Researcher: The target is the cyclic diguanosine monophosphate-binding protein from Ectothiorhodospiraceae.

Target sequence: MSGSEPDERRHFHRIHFGQPATLHAPGGDVDVTVEDISLHGARLGLAAGTPLRLEVGERAQLTLALTAGETIRMELELRHREGDSLGCACRHIDIDSISRLRRLVELNLGDPALLQRDLAELAG

Starting minibinder: MSEKDLREIRREFDEAVDAFLRVFEEFQERMGDSEEVRKMKEKFEELISEFLNSLDIEDEEEFQELFQNFFKAFAKLAKEFKKELKKKQ

Computed backbone of the complex, before any changes:
């Protein structure tokens, strides 16, 4: 599986999906990969064998470090789990994180109108 | 509630959030880290959280009522921002 794709059409080649992050669960911090993210939630991946004490309906905070020392902090509720894949809904997000998330998606898409469409589809 | 309706509501929500952020960024730039900015952040974040927590509602009438109340609260908050900006001029 190839890594990121640093070509001249970057904003359409999903350069941000696959970012490492920390999930702060009741049983402790767990390393996760953010597979996708929006104002409505996130899909997270666990490395094989990673213990996670989090039941469907319980909440955990996601801390996603961006470049330049910025972070996105999002309170997530676990909605479903399929093996190492976690589907989460956003229940709280601070205003600075909202602004950073908006900018992140805009850079990836290049068009605010497309941002609205993609955010709606991701929350599904 | 249909999946199409939910996608449209989420789109309208995201557009409202974007519009609010632009006003808030001007407010924060003019007023810095004041108590007014902190209160507005908290109220904005509370409104967002209330809406995000309501997305699990399956009753279409109940959801539509909450969605309408959300936009009314947003409009009221935007008016409060404009009022506070005028006081600082």
């Amino acid at each position: 599986m190839s890594g990121s794709e640093p070509d001249e059409r970057r904003h359409f080649h999903r350069i941000h999906f696959g970012q490492p992050a920390t999930l702060h669960a009741p049983g402790g911090d767990v390393d996760v990969t953010v597979e996708d993210i929006s104002l409505h939630g996130a899909r997270l991946g666990l490395a094989a064998g990673t213990p996670l004490r989090l039941e469907v309906g319980e909440r955990a905070q996601l801390t996603l470090a961006l470049t330049a020392g910025e972070t996105i902090r999002m309170e997530l509720e676990l909605r479903h789990r399929e093996g190492d894949s976690l589907g989460c809904a956003c229940r709280h997000i601070d205003i600075d994180s909202i602004s950073r998330l908006r900018r992140l998606v805009e850079l990836n898409l290049g068009d605010p109108a497309l941002l609205q469409r993609d955010l709606a589809e991701l929350a599904g | 509630m249909s999946e199409k309706d939910l996608r449209e509501i989420r789109r309208e929500f995201d557009e409202a959030v974007d519009a609010f952020l632009r006003v808030f960024e001007e407010f924060q730039e003019r007023m810095g880290d004041s108590e007014e900015v902190r209160k507005m952040k908290e109220k904005f974040e509370e409104l967002i959280s209330e809406f995000l927590n309501s997305l699990d509602i399956e009753d279409e009438e109940e959801f539509q009522e909450l969605f309408q109340n959300f936009f009314k609260a947003f409009a009221k908050l935007a008016k409060e921002f404009k009022k506070e900006l005028k006081k600082k001029q």

Modeller: All structures and outcomes here are computed, and none has been checked by experiment.

Researcher: The first trial gives the binder lysine in place of Arg10, glutamate in place of Asn53 and arginine in place of Lys82. What happens?

Modeller: Predicted binding is about unchanged, so the starting design stays. Lys10 rests against target His40, as the arginine does. Glu53 forms a salt bridge with target Arg59, but gives up the asparagine's hydrogen bonds to Arg59 and the Arg91 backbone, perhaps an even trade. Position 82 makes no lasting target contact.

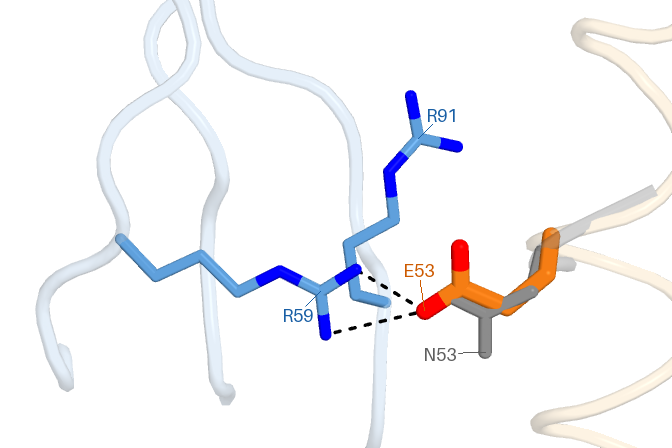
Glutamate in place of Asn53 with target Arg59 and Arg91, the old binder overlaid on the new pose; old side chains are gray, new ones orange and target residues blue. These views use one predicted model apiece and draw its polar contacts as dashes; the description keeps to bonds found in a majority of the models.

Researcher: What about arginine in place of Leu6, isoleucine in place of Arg10 and valine in place of Ile48?

Modeller: This ranks better and becomes the best design so far. In the binder's first helix, position 6 stays clear of the target, while Ile10 keeps the contact with target His40. In the second, the shorter Val48 only grazes target Ile98 and Ile93. These contacts offer no clear explanation, and no single mutation can take the credit.

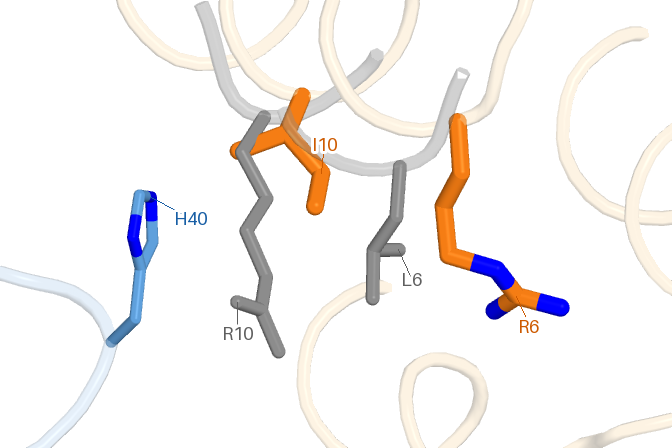
Isoleucine in place of Arg10 and arginine in place of Leu6, overlaid with the old binder, with target His40.

Researcher: Building on that, how does tyrosine in place of Asp14 fare?

Modeller: It ranks about level and is not kept. Like the aspartate, Tyr14 touches target Phe12 and hydrogen-bonds to His40. It also lies against Leu39 and His40, while binder Ile10 loses His40. There seems to be room for the ring, but no net benefit.

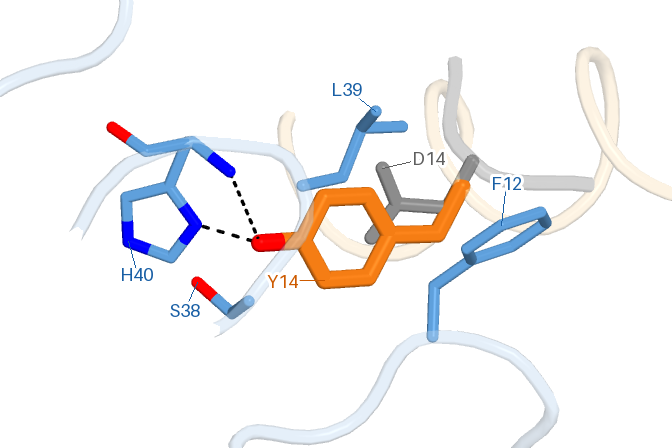
Tyrosine in place of Asp14, with target Phe12, Leu39 and His40.

Researcher: And asparagine in place of Asp18?

Modeller: Predicted binding is essentially the same, so Asp18 stays. Removing its charge costs a salt bridge to target Arg102 but also ends a close approach to negatively charged Glu106. Those effects may cancel. Asn18 still touches Arg102 and adds Phe12.

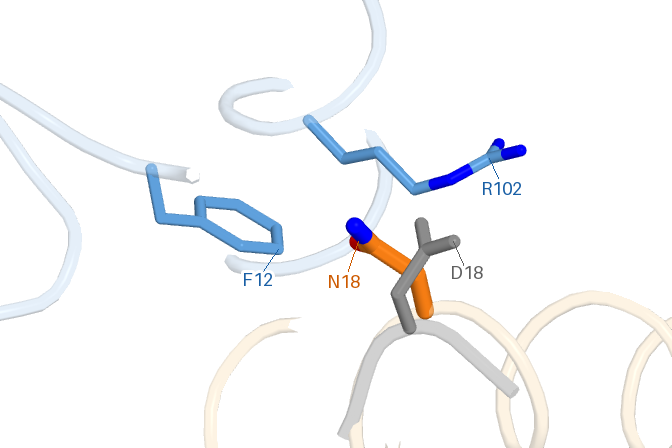
Asparagine in place of Asp18, with target Phe12 and Arg102.

Researcher: Next come isoleucine in place of Asp14, tyrosine in place of Leu21 and glutamine in place of Arg22.

Modeller: Together they are computed to be strongly unfavorable and are dropped. The pose shifts, and Ile14 touches target Leu39 without the aspartate's Phe12 contact or His40 hydrogen bond. Tyr21 keeps target Ile95 but trades Ile98 for Ser99. Gln22 removes a positive charge near target Arg102 and makes no stable contact. The lost hydrogen bond or the bulky ring could be responsible.

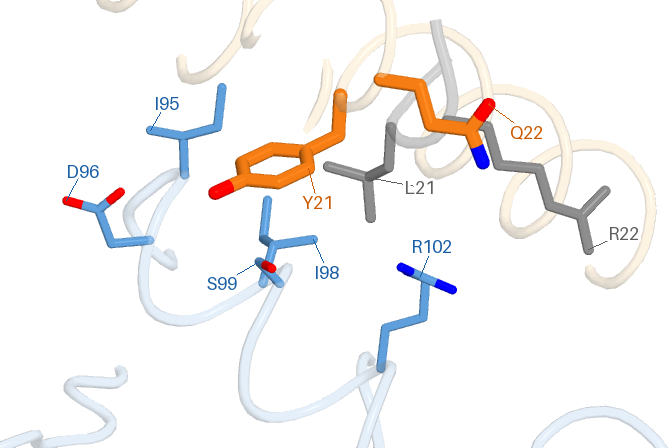
Tyrosine in place of Leu21 and glutamine in place of Arg22, with target Ile95, Ile98, Ser99 and Arg102.

Researcher: What does valine in place of Leu21 do?

Modeller: It is predicted to stabilize the complex, and this is now the best design so far. Val21 keeps the leucine's contacts with target Ile95 and Ile98 and adds Ser99. Binder Val17 and Phe44 also gain Ile98, and Phe20 gains Ile95, though Ile10 loses His40. The smaller side chain may let its neighbors settle closer to this hydrophobic face of the target helix.

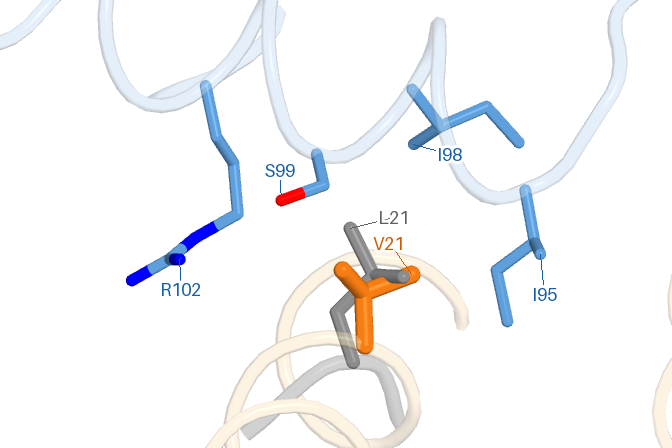
Valine in place of Leu21, with target Ile95, Ile98, Ser99 and Arg102.

Researcher: With Val21 carried forward, how about glutamate in place of Asp56?

Modeller: The ranking hardly moves, and Asp56 remains. Glu56 keeps the salt bridges to target Arg79 and Arg91 and no longer sits close to Glu77. However, the pose shifts, with binder Val17 losing target Phe12 and Asp18 losing His11 and Phe12. Either acid appears to suit these arginines.

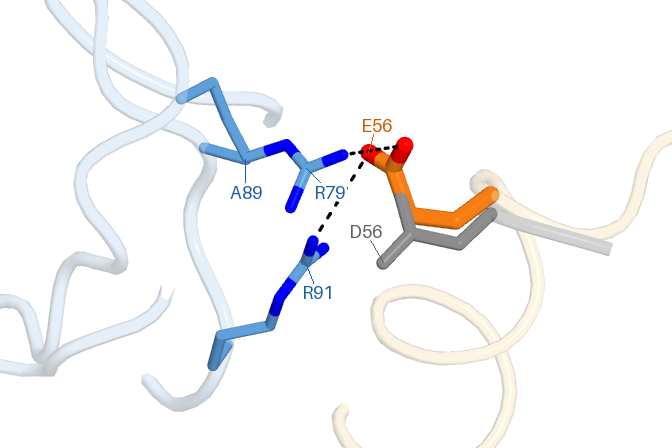
Glutamate in place of Asp56, with target Arg79 and Arg91.

Researcher: Suppose we put valine in place of Ile10, phenylalanine in place of Val21 and methionine in place of Asp56.

Modeller: Predicted binding is sharply reduced, so none is kept. Val10 rests on target His40, which Ile10 only brushes. Phe21 extends to target Arg102, but binder Val17 and Phe20 lose Ile98 and Ile95, as though the ring props the helices apart. Uncharged Met56 touches target Arg91 but cannot form the aspartate's salt bridges. Both the added bulk and the lost charge are plausible causes.

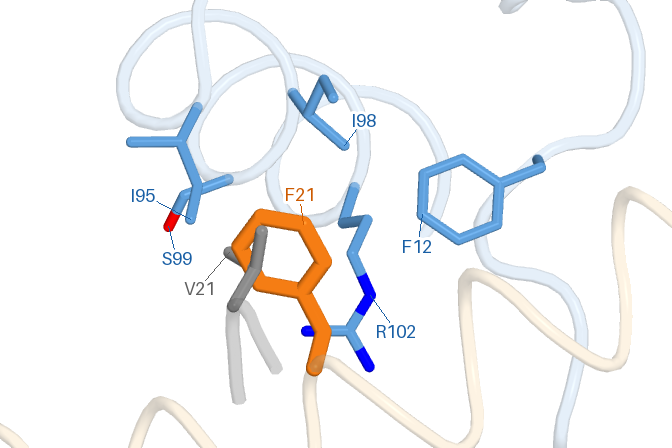
Phenylalanine in place of Val21, with target Ile95, Ile98, Ser99 and Arg102.

Researcher: And histidine in place of Phe71?

Modeller: It is computed to be roughly neutral and is not adopted. Position 71, in the binder's third helix, has no persistent target contact with either ring, which probably explains the indifference.

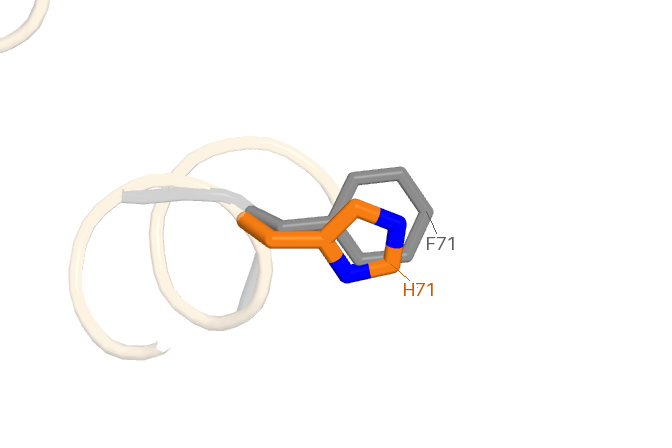
Histidine in place of Phe71, overlaid with the old binder, with no target residue near enough to draw.

Researcher: What comes of glutamate in place of Asp14, aspartate in place of Glu25 and valine in place of Leu52?

Modeller: The combination ranks far worse and is discarded. In a shifted pose, Glu14 gives up target His40 for hydrogen bonds to His13 and a salt bridge to Arg102. The shorter Asp25 loses the glutamate's bonds to target Ser99 and Arg102. Val52 touches target Leu39, but loses the leucine's packing against His40 and Cys90 and its backbone hydrogen bond to Arg91. Binder Phe13 and Val17 also leave Leu39. The damage is probably spread across several sites.

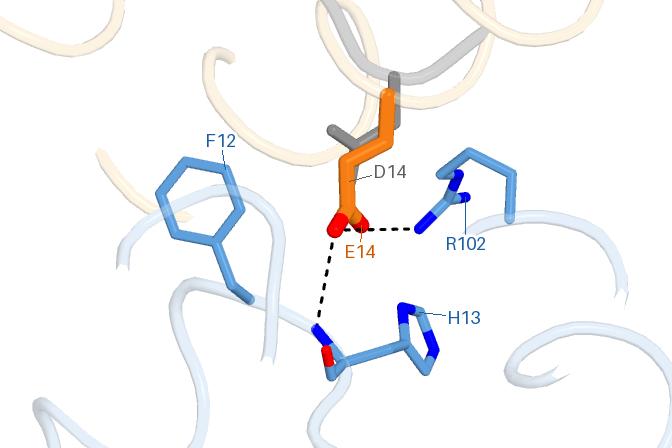
Glutamate in place of Asp14, overlaid with the old binder, with target Phe12, His13 and Arg102.

Researcher: How does phenylalanine in place of Lys41 compare?

Modeller: By the score it is about equal, so Lys41 stays. Both side chains lie against target Ile95. A ring should suit that nonpolar partner, but binder Phe20 and Val21 lose Ile95 and Val17 loses Ile98, which may offset any benefit.

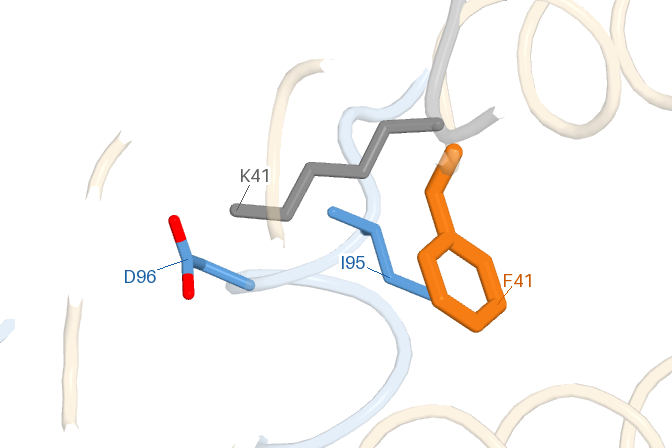
Phenylalanine in place of Lys41, with target Ile95 and Asp96.

Researcher: Now take isoleucine in place of Arg11, leucine in place of Glu25 and threonine in place of Asn53.

Modeller: Predicted binding shows no real change, and these are not retained. The pose shifts. Ile11 keeps touching target Arg10 while removing a positive charge beside Arg9 and Arg10. Leu25 loses the bonds to target Ser99 and Arg102, and Thr53 those to Arg59 and Arg91. Reduced repulsion may balance the losses, or those bonds may matter little.

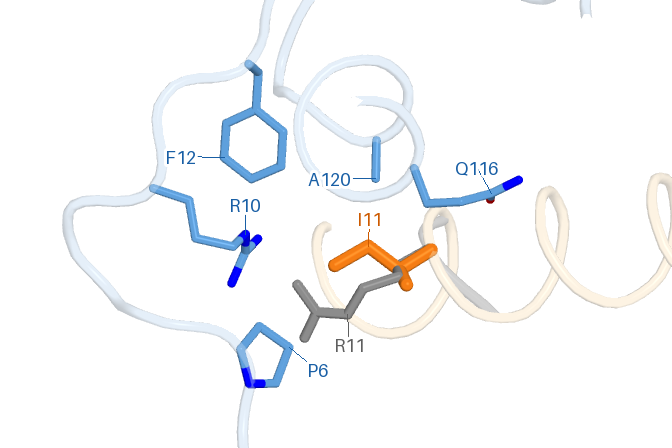
Isoleucine in place of Arg11, overlaid with the old binder, with target Arg10 and Phe12.

Researcher: What about glutamate in place of Asp14 on its own?

Modeller: It is inferior by the score, so Asp14 stays. Glu14 keeps target Phe12 and the His40 hydrogen bond, and adds one to His13. Binder Arg11 gains target His11 as Asp18 loses it. The contacts do not explain the drop, and length alone cannot, since tyrosine is tolerated in the earlier design.

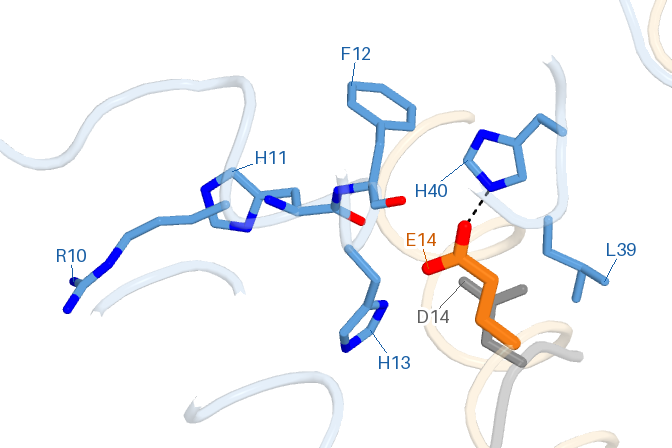
Glutamate in place of Asp14, with target Phe12, His13 and His40.

Researcher: And glutamate in place of Ser49?

Modeller: That is predicted to destabilize the complex and is left out. Ser49, in the binder's second helix, hydrogen-bonds to the backbone of target Arg91, whereas Glu49 bonds to His92 instead. A short hydroxyl side chain probably fits better against the target's strand, and it can donate a hydrogen bond, which a charged glutamate cannot.

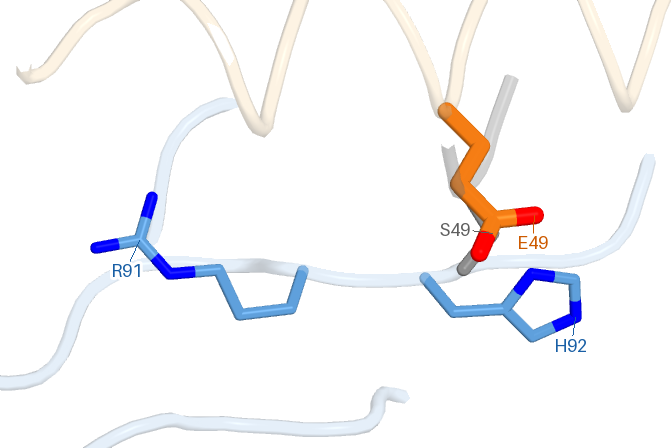
Glutamate in place of Ser49, with target Arg91 and His92.

Researcher: How does isoleucine in place of Asp14 do alone?

Modeller: It ranks much worse and is not kept. Ile14 touches target Phe12 and His13, but its side chain cannot hydrogen-bond to His40. The pose shifts, and binder Val17 and Asp18 lose Phe12. The His40 bond seems to help, though the glutamate result shows that it is not sufficient.

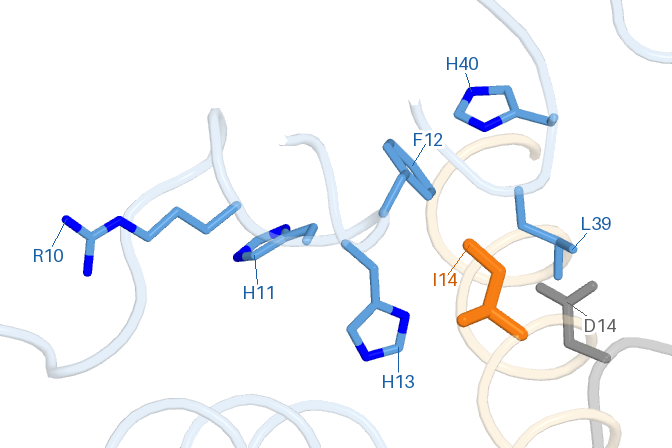
Isoleucine in place of Asp14, with target Phe12, His13 and His40.

Researcher: What is the effect of valine in place of Phe44?

Modeller: Predicted binding is reduced, so Phe44 stays. Its ring spans target Ile95 and Ile98, while valine reaches only Ile95. Binder Val17 also loses target Phe12. The smaller side chain likely leaves the hydrophobic patch underfilled.

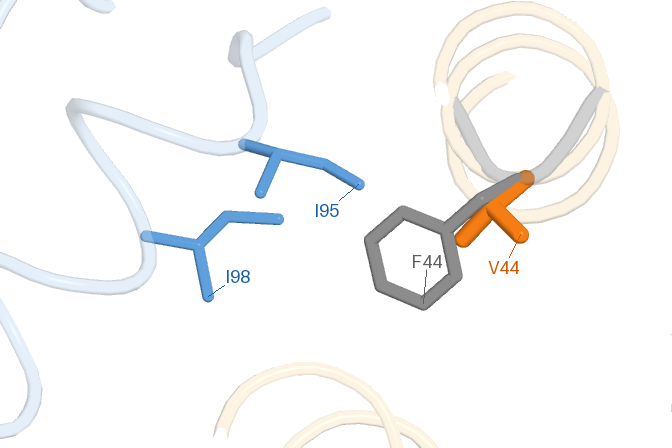
Valine in place of Phe44, with target Ile95 and Ile98.

Researcher: Which design is best overall?

Modeller: The one with arginine in place of Leu6, isoleucine in place of Arg10, valine in place of Leu21 and valine in place of Ile48. It ranks far better than the start, and its interface is predicted with confidence.

Final sequence: MSEKDRREIIREFDEAVDAFVRVFEEFQERMGDSEEVRKMKEKFEELVSEFLNSLDIEDEEEFQELFQNFFKAFAKLAKEFKKELKKKQ

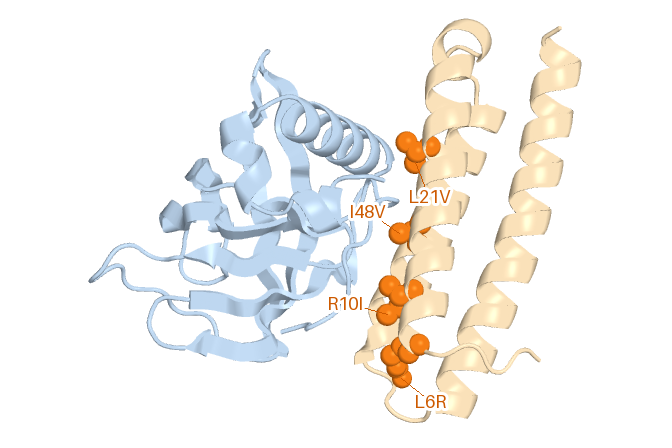
The final complex, with the target pale blue, the binder pale orange and side chains that differ from the start as orange spheres.

Researcher: So what does this target want from a binder?

Modeller: The predictions favor well-fitted hydrophobic packing around target Ile95 and Ile98, with a small valine at binder position 21 and a large phenylalanine at 44, supported by Val17, Phe20 and Phe24. Near the target's loops, they favor aspartate at 14, or possibly tyrosine, bonded to His40. Along its strands, they favor serine at 49 against the Arg91 backbone, and probably Leu52 and an acid at 56 facing Arg79 and Arg91, although those two are only lost alongside other mutations. Binder positions 18, 41, 53 and 71 tolerate the replacements tried.

The predictions argue against isoleucine or glutamate at 14, valine at 44 and glutamate at 49. Aromatic rings at 21 are also suspect, though they appear only in combinations.